Student: The target is the Pseudomonas multidrug resistance repressor MexR: MVDPINRIYIPFTVTAPMTHTVNPELPQALMKVFDHMRESLQDKLCAEGIDLAPPDIRLLELIGADAGQSLQCLGRKLCRDKALVTRKIREMEALGLVRRERNPDDQRSFQLFLTEAGRSIETRTLAILARTHDDLFAPLDDAQQQMLTHLLQQCLPDRTA

The starting nanobody is: QVQLVESGGGSVQAGGSLRLSCAASGNTYRLKSMGWFRQGPGKEREGVASIITFYGYTYYTDSVKGRFTISQDNAKNTIYLQMNSLKPEDTAMYFCAGANGVFLVGSPPEIVDYWGRGTQVTVSS

Co-folded model of the target and the binder:
């Protein structure tokens, strides 16, 4: 028996060489793992009584990680249009999780901060994320995780961080 | 077990800079958060800066914002604290901290799982 790419009979095309052709199971597996991670995160948030979707959690986390940032800065980090981010900020303010303060160096702009309640949610959601990652990859031992990390990094552009 | 080893402390005049390093060894994949605490003369140990290792989110106590920068090099299992515009009130023993769970700058020290031995920073006027 041959591997899945080199079966005993393989349909071929004259215009599509096999060189650099991805195994189609690989992108399917990545998508399934990502979908499972998202579902697991949502289940854990629900189980802890956190009535926020993952995008809202990310919004709070970005505000907490860069306290005092502007709305424009936050919009760039989220890769979302300003109107959507503005609406989400108003929702978070109404929930008592986010507050604005006028920028003392620029009275026409506002700085974004988490409230105490927002900071509490941020801490809990970061802990839930850590557990979600641990549960997702628990079937892999340390060497397998190191190899997987290395392989995935090879697919990314070279970055000098 | 995880071991944390600090370096880079020393004496500097006010306005100067120092860079602290903390190398982690052992089962470092368990570290979800790392950071720096400090303890000045006659004061309690307080959080200075922290980082969430899996997303790279950074947090700072108010007195150091804009002056200190925490960063990580995952390939070396090392975090850094770049300390600029140092003031005499920054004089303290600085401890590297690591946790299997999440801690932020305002978290109580009791949730830290691993401590370094500390490195002294002295800022003279």
């Amino acid at each position: 028996m041959v591997d899945p790419i080199n079966r005993i009979y393989i349909p071929f095309t004259v215009t599509a060489p096999m060189t650099h052709t991805v195994n189609p199971e690989l992108p399917q597996a990545l998508m399934k793992v990502f979908d499972h991670m998202r579902e697991s995160l949502q289940d854990k948030l629900c189980a802890e009584g956190i009535d926020l979707a993952p995008p809202d959690i990310r919004l709070l986390e970005l505000i907490g990680a860069d306290a005092g940032q502007s709305l424009q800065c936050l919009g760039r980090k989220l890769c979302r249009d300003k109107a959507l981010v503005t609406r989400k900020i108003r929702e978070m303010e109404a929930l008592g999780l986010v507050r604005r303060e006028r920028n003392p160096d620029d009275q026409r702009s506002f700085q974004l901060f988490l409230t105490e309640a927002g900071r509490s949610i941020e801490t809990r959601t970061l802990a839930i994320l850590a557990r979600t990652h641990d549960d997702l990859f628990a079937p892999l031992d340390d060497a397998q995780q190191q190899m997987l990390t290395h392989l995935l990094q090879q697919c990314l552009p070279d970055r000098t961080a | 077990q995880v071991q944390l080893v600090e370096s880079g402390g020393g004496s500097v005049q006010a306005g100067g800079s120092l860079r602290l390093s903390c190398a982690a060894s052992g089962n470092t994949y368990r570290l979800k958060s790392m950071g720096w605490f400090r303890q000045g003369p006659g004061k309690e140990r307080e959080g200075v800066a922290s980082i969430i290792t899996f997303y790279g989110y950074t947090y700072y106590t108010d007195s150091v914002k804009g002056r200190f920068t925490i960063s990580q090099d995952n390939a070396k299992n090392t975090i850094y604290l770049q300390m600029n515009s140092l003031k005499p009130e920054d004089t303290a023993m600085y401890f590297c901290a690591g946790a299997n769970g999440v801690f932020l700058v305002g978290s109580p020290p009791e949730i830290v799982d691993y401590w370094g031995r500390g490195t002294q920073v002295t800022v003279s006027s």

Where do they meet?

Tutor: On a mostly helical surface. Numbering each chain sequentially, the binder's CDR2 residues Ile52, Phe54, Tyr55 and Tyr57 cover the target's Leu126, Leu129, Ala130 and His133. Nearby lie the target's acidic Glu61, Glu122, Asp134 and Asp142. All structures and effects of sequence changes here come from computational prediction, not measurement.

Student: What does K32R/Y57Q/L104D do?

Tutor: It brings a large predicted loss. The binder's Lys32 pairs with target Asp134, and its Tyr57 lies against target Glu61, Ala65 and Leu126. Gln57 gives up the ring, while Asp104 may put like charge near the target's Glu122. These are inferences, since the mutant has no reliable pose.

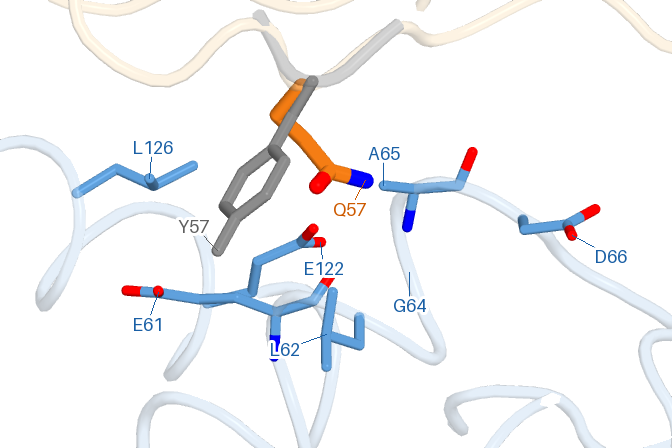
Y57Q overlaid on the earlier pose near Glu61, Ala65 and Leu126, with the old side chain gray, the new orange and target residues blue. Throughout, dashed lines are the polar contacts of just the one model drawn; only those that persist from model to model count as bonds in the text.

Student: And Y55S/Y57R/Y59L?

Tutor: The modelled interface deteriorates sharply, leaving the placement uncertain. Three CDR2 tyrosines go at once, probably costing broad packing along with hydrogen bonds to the target's Arg58 and Glu122.

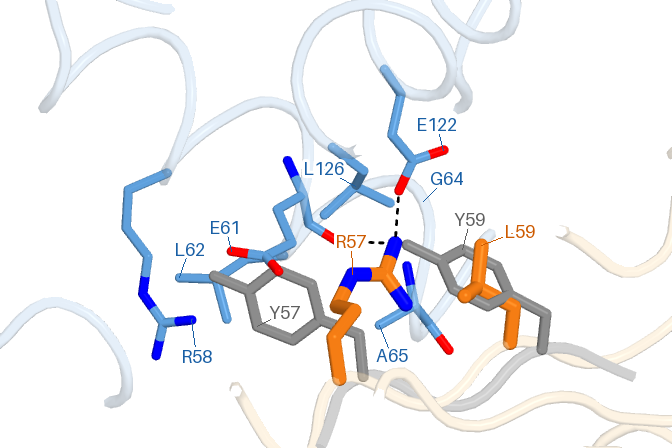
Y57R and Y59L near target Arg58, Glu61 and Glu122.

Student: How does Y29R/Y59R/L104F fare?

Tutor: It is predicted to be beneficial and becomes the current lead. Arg29 forms a salt bridge with target Asp142, where tyrosine only packed. Arg59 turns a hydrogen bond to target Glu122 into a salt bridge and also bonds to the backbone of target Glu61 and Gly64. Phe104 rests on the target's Glu122 and Leu126, which leucine only grazed. Positive charge plausibly suits this acidic surface, though the three replacements share the credit.

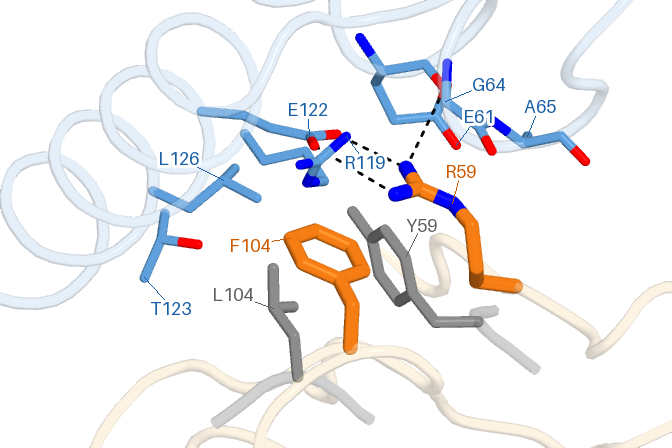
Y59R and L104F beside target Glu61, Gly64, Glu122 and Leu126.

Student: What about F54A/T58E/S107T?

Tutor: It underperforms badly in silico. The binder's Phe54 covers target Leu126, Ala130 and His133, whereas alanine makes no lasting contact. Glu58 and Thr107 add no contacts, so lost packing may contribute in this setting.

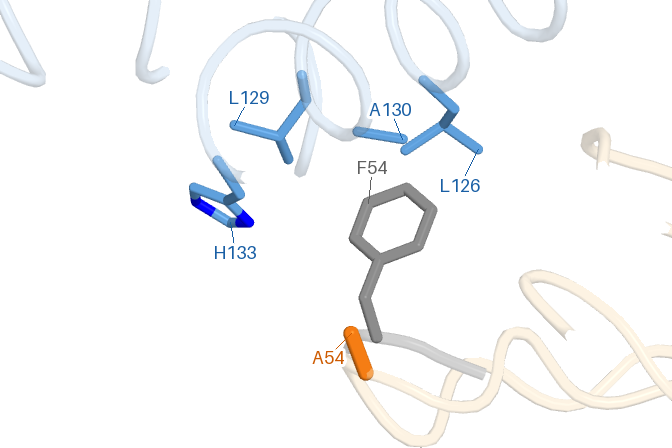
F54A opposite target Leu126, Ala130 and His133.

Student: What happens with K32L/Y55V/V102L?

Tutor: A large loss is predicted, with no dependable pose. Leu32 cannot form the salt bridge to target Asp134, and Val55 cannot hydrogen-bond to target His133 as tyrosine does. Leu102 might also crowd the target's Thr123, Leu126 and Ala127.

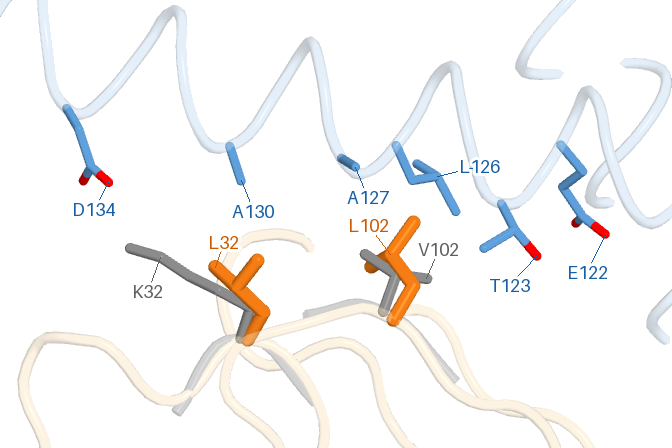
V102L and K32L overlaid on the earlier pose near target Thr123, Leu126 and Asp134.

Student: And R29G/I52T/Y55F?

Tutor: This is predicted to be strongly deleterious, and the pose is unresolved. Gly29 gives up the pairing with target Asp142, Thr52 is more polar beside target Leu126, and Phe55 lacks the hydroxyl for target His133. Any of them could matter.

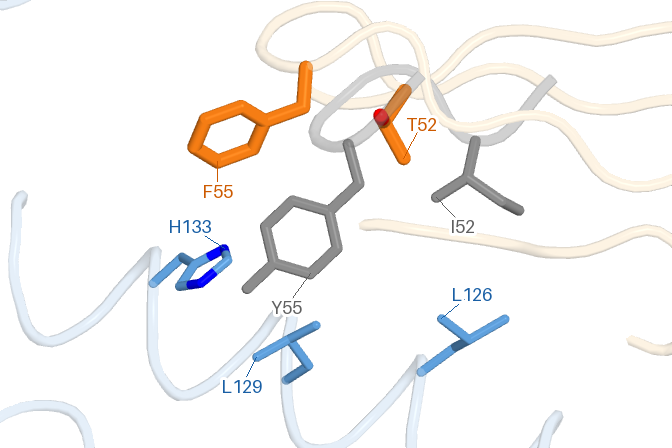
Y55F and I52T near target Leu126, Leu129 and His133.

Student: How about R29Y/F54I/F104M?

Tutor: The modelled interface deteriorates greatly, and no trustworthy arrangement emerges. Restoring Tyr29 removes the charge facing target Asp142, while both phenylalanines on target Leu126 become aliphatic, perhaps weakening the packing.

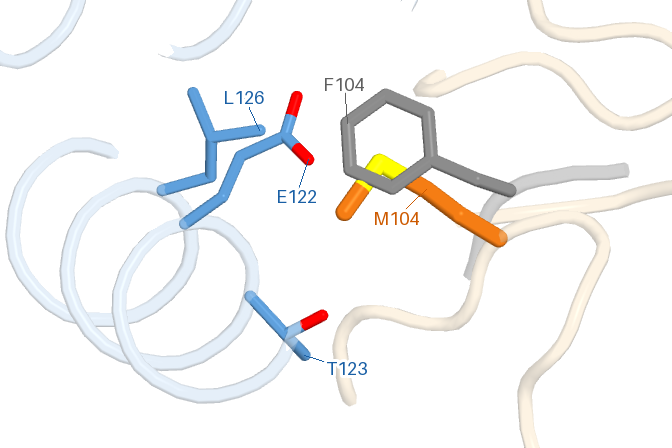
F104M beside target Glu122, Thr123 and Leu126.

Student: What does R29K/Y55M/R59K give?

Tutor: A large predicted loss, without a settled pose. Lysine keeps the charge but lacks arginine's broad hydrogen-bonding group, which at binder position 59 joins the target's backbone and Glu122. Tyr55 goes too, so the lysines cannot be singled out.

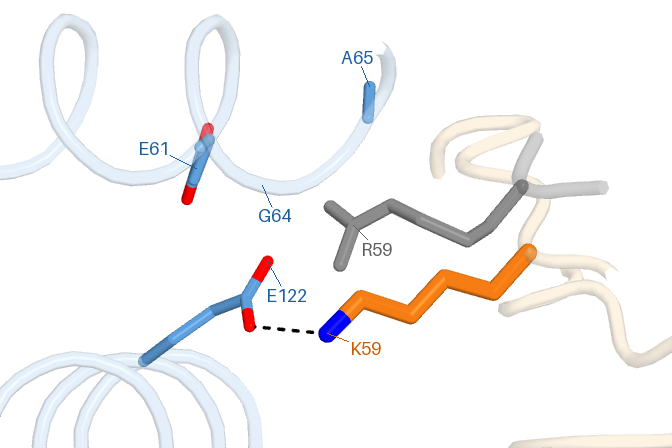
R59K near target Glu61, Gly64 and Glu122.

Student: And K32Y/I52P/F54L?

Tutor: It underperforms in silico. Tyr32 packs against target Asp134 without a salt bridge, Pro52 leaves the interface, and Leu54 keeps only target Ala130. The binder shifts, so its Arg30 pairs with the target's Asp134 and Asp135 while its Arg29 loses Asp142. The new pairs apparently do not compensate.

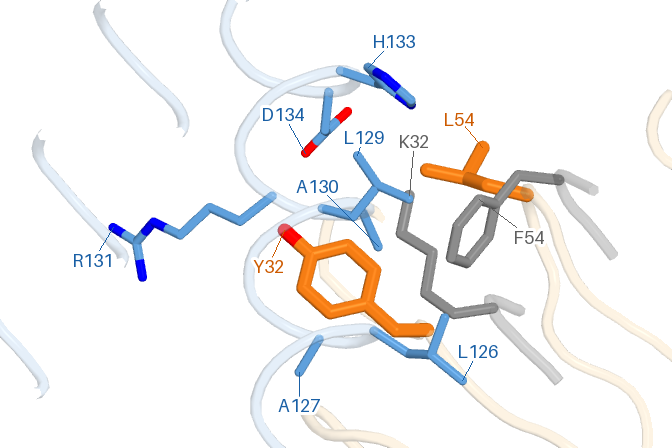
K32Y and F54L near target Ala130, Arg131 and Asp134.

Student: What about K32Y/Y57R/R59Y?

Tutor: It is predicted to be highly deleterious, with the binder's position unclear. Tyrosines replace the partners of target Asp134 and Glu122, and the ring on target Glu61 and Leu126 disappears. Where each charge and ring sits seems to matter.

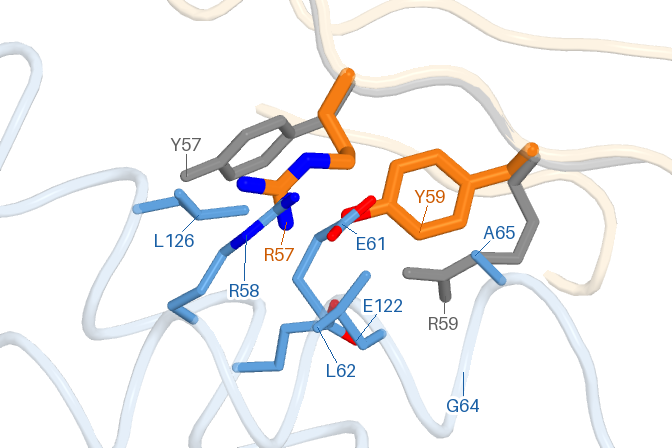
R59Y and Y57R overlaid on the earlier pose near target Glu61, Glu122 and Leu126.

Student: How does R59Y/F103Y/F104L compare?

Tutor: The modelled interface deteriorates. Tyr59 hydrogen-bonds to target Glu122, but the salt bridge and backbone bonds are gone. Leu104 touches target Arg119 instead of Glu122 and Leu126, and binder position 103 stays out of contact. This supports Arg59 and Phe104 as a pair.

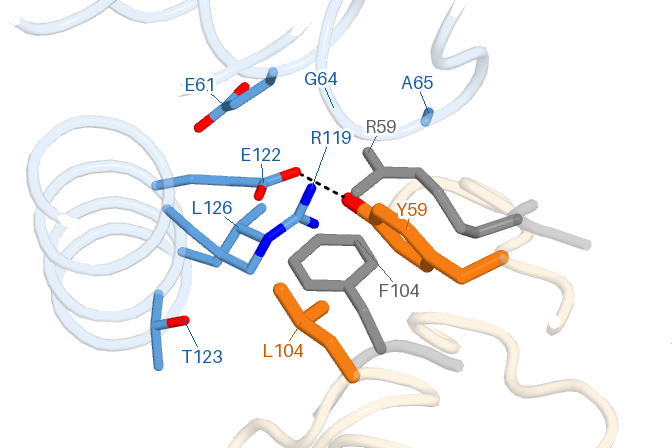
R59Y and F104L near target Arg119, Glu122 and Leu126.

Student: And I52W/F54V/R59H?

Tutor: The predicted loss is large, and no convincing pose remains. Tryptophan may crowd target Leu126, valine offers less surface than phenylalanine, and the shorter, mostly neutral histidine is probably a poor partner for target Glu122.

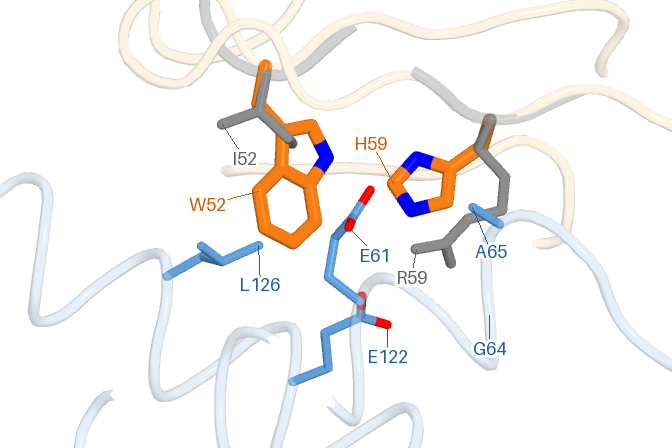
R59H and I52W overlaid on the earlier pose near target Glu122 and Leu126.

Student: What comes of I52V/R59L/F104L?

Tutor: It is predicted to be deleterious. Val52 still only brushes target Leu126, and Leu104 packs on it. Leu59, however, exchanges arginine's polar network for a contact with target Arg119, and the binder's Tyr55 stops packing on target His133 and meets Glu61. The lost network is a plausible cause.

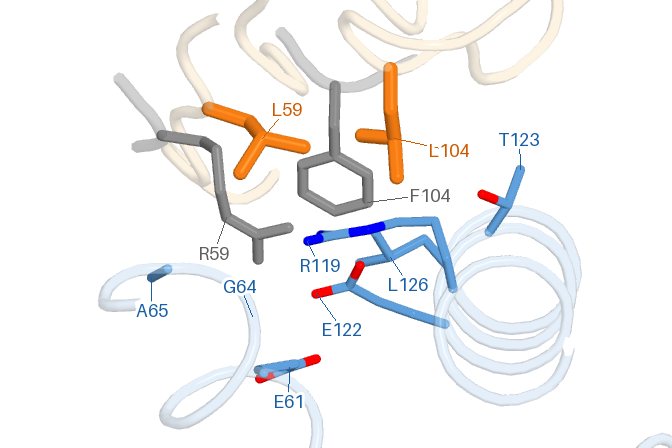
R59L and F104L near target Glu61, Arg119, Glu122 and Leu126.

Student: What about A99S/S107T/I111P?

Tutor: The modelled interface improves, making this the current lead. Thr107, one methyl larger than serine, packs on target Arg119, and the binder's Lys65 gains a salt bridge to target Asp66. Ser99 and Pro111 make no regular target contact but might shape CDR3. That could explain why Thr107 made none in the earlier mutant carrying it.

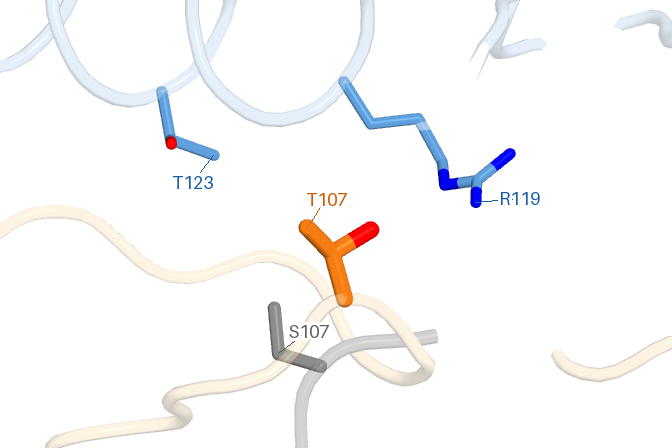
S107T beside target Arg119 and Thr123.

Student: And F54L/Y57T/T107V?

Tutor: It underperforms by a wide margin in silico and lacks a credible pose. Two rings on target Leu126 give way to smaller side chains, probably thinning the packing, while Val107 removes a hydroxyl near target Arg119.

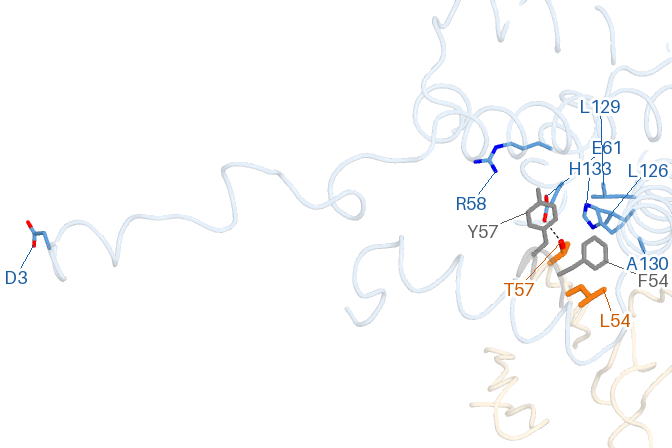
Y57T and F54L near target Glu61, Leu126 and His133.

Student: How does I52L/F54W/Y57R fare?

Tutor: A large loss is predicted. Leu52 packs on target Leu126, but the bulkier Trp54 only skims target Ala130, His133 and Asp134. Arg57 gains a salt bridge to target Glu61 while giving up tyrosine's packing on Leu126. Added charge does not seem to make up for poorer fit.

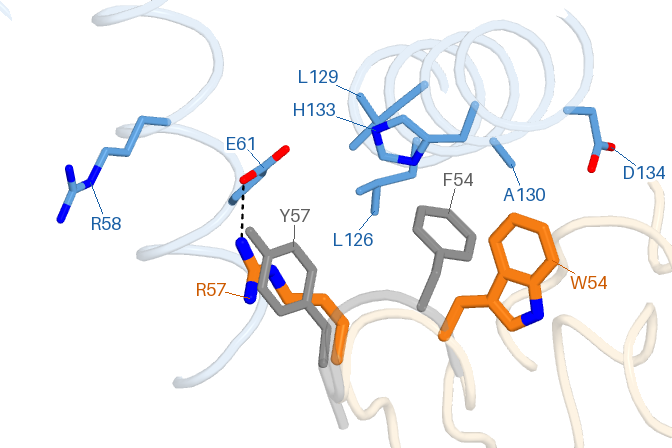
Y57R and F54W near target Glu61, Leu126 and His133.

Student: And F54A/T58E/G101E?

Tutor: It brings a predicted gain and becomes the current lead. None of the new residues holds a target contact, so Phe54's packing is lost. However, the binder's Ile52 now packs on target Leu126, and its Tyr55 hydrogen-bonds to target His133 and the Ala130 backbone. The earlier mutant with F54A/T58E fared far worse, and this one differs from it only by A99S, G101E and I111P. The CDR3 context therefore appears decisive, though the contacts do not reveal why.

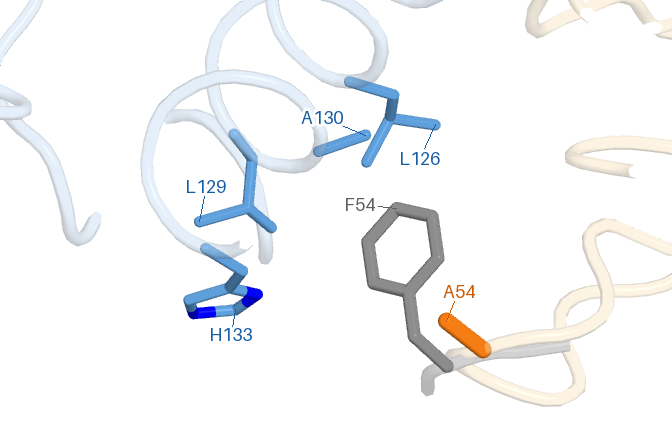
F54A near target Leu126, Leu129, Ala130 and His133.

Student: Which design is best overall?

Tutor: That one, carrying Y29R/Y59R/L104F, A99S/S107T/I111P and F54A/T58E/G101E. It far outperforms the start in silico, with a confidently modelled interface. Its sequence is: QVQLVESGGGSVQAGGSLRLSCAASGNTRRLKSMGWFRQGPGKEREGVASIITAYGYERYTDSVKGRFTISQDNAKNTIYLQMNSLKPEDTAMYFCAGSNEVFFVGTPPEPVDYWGRGTQVTVSS

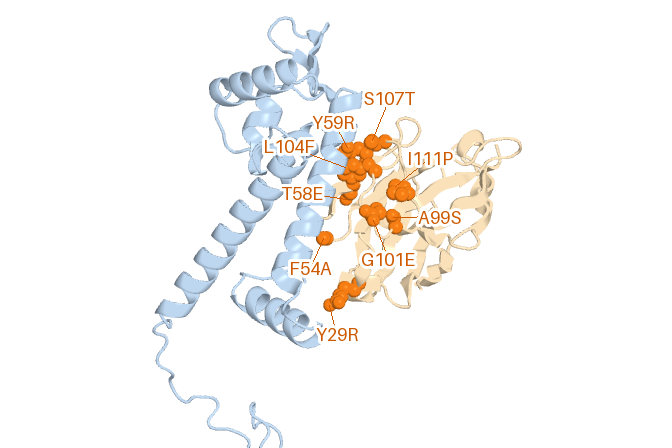
The final complex, with the target pale blue, the binder pale orange and side chains that differ from the start as orange spheres.

Student: So what does MexR want from a binder?

Tutor: The predictions favor a nonpolar centre flanked by positive charges. The binder's Ile52, Tyr57, Val102 and Phe104 gather on target Leu126, while its Tyr55 offers a ring and hydrogen bonds around target Ala130 and His133. Its Arg29, Lys32 and Arg59 pair with the target's Asp142, Asp134 and Glu122, respectively, and its Thr107 packs on target Arg119 and Thr123.

They disfavor removing those charges or replacing Tyr55 or Tyr57, although each such replacement comes alongside others. Binder position 54 depends on context: alanine is favored only in the design with the altered CDR3, so residues that never hold the target deserve attention too.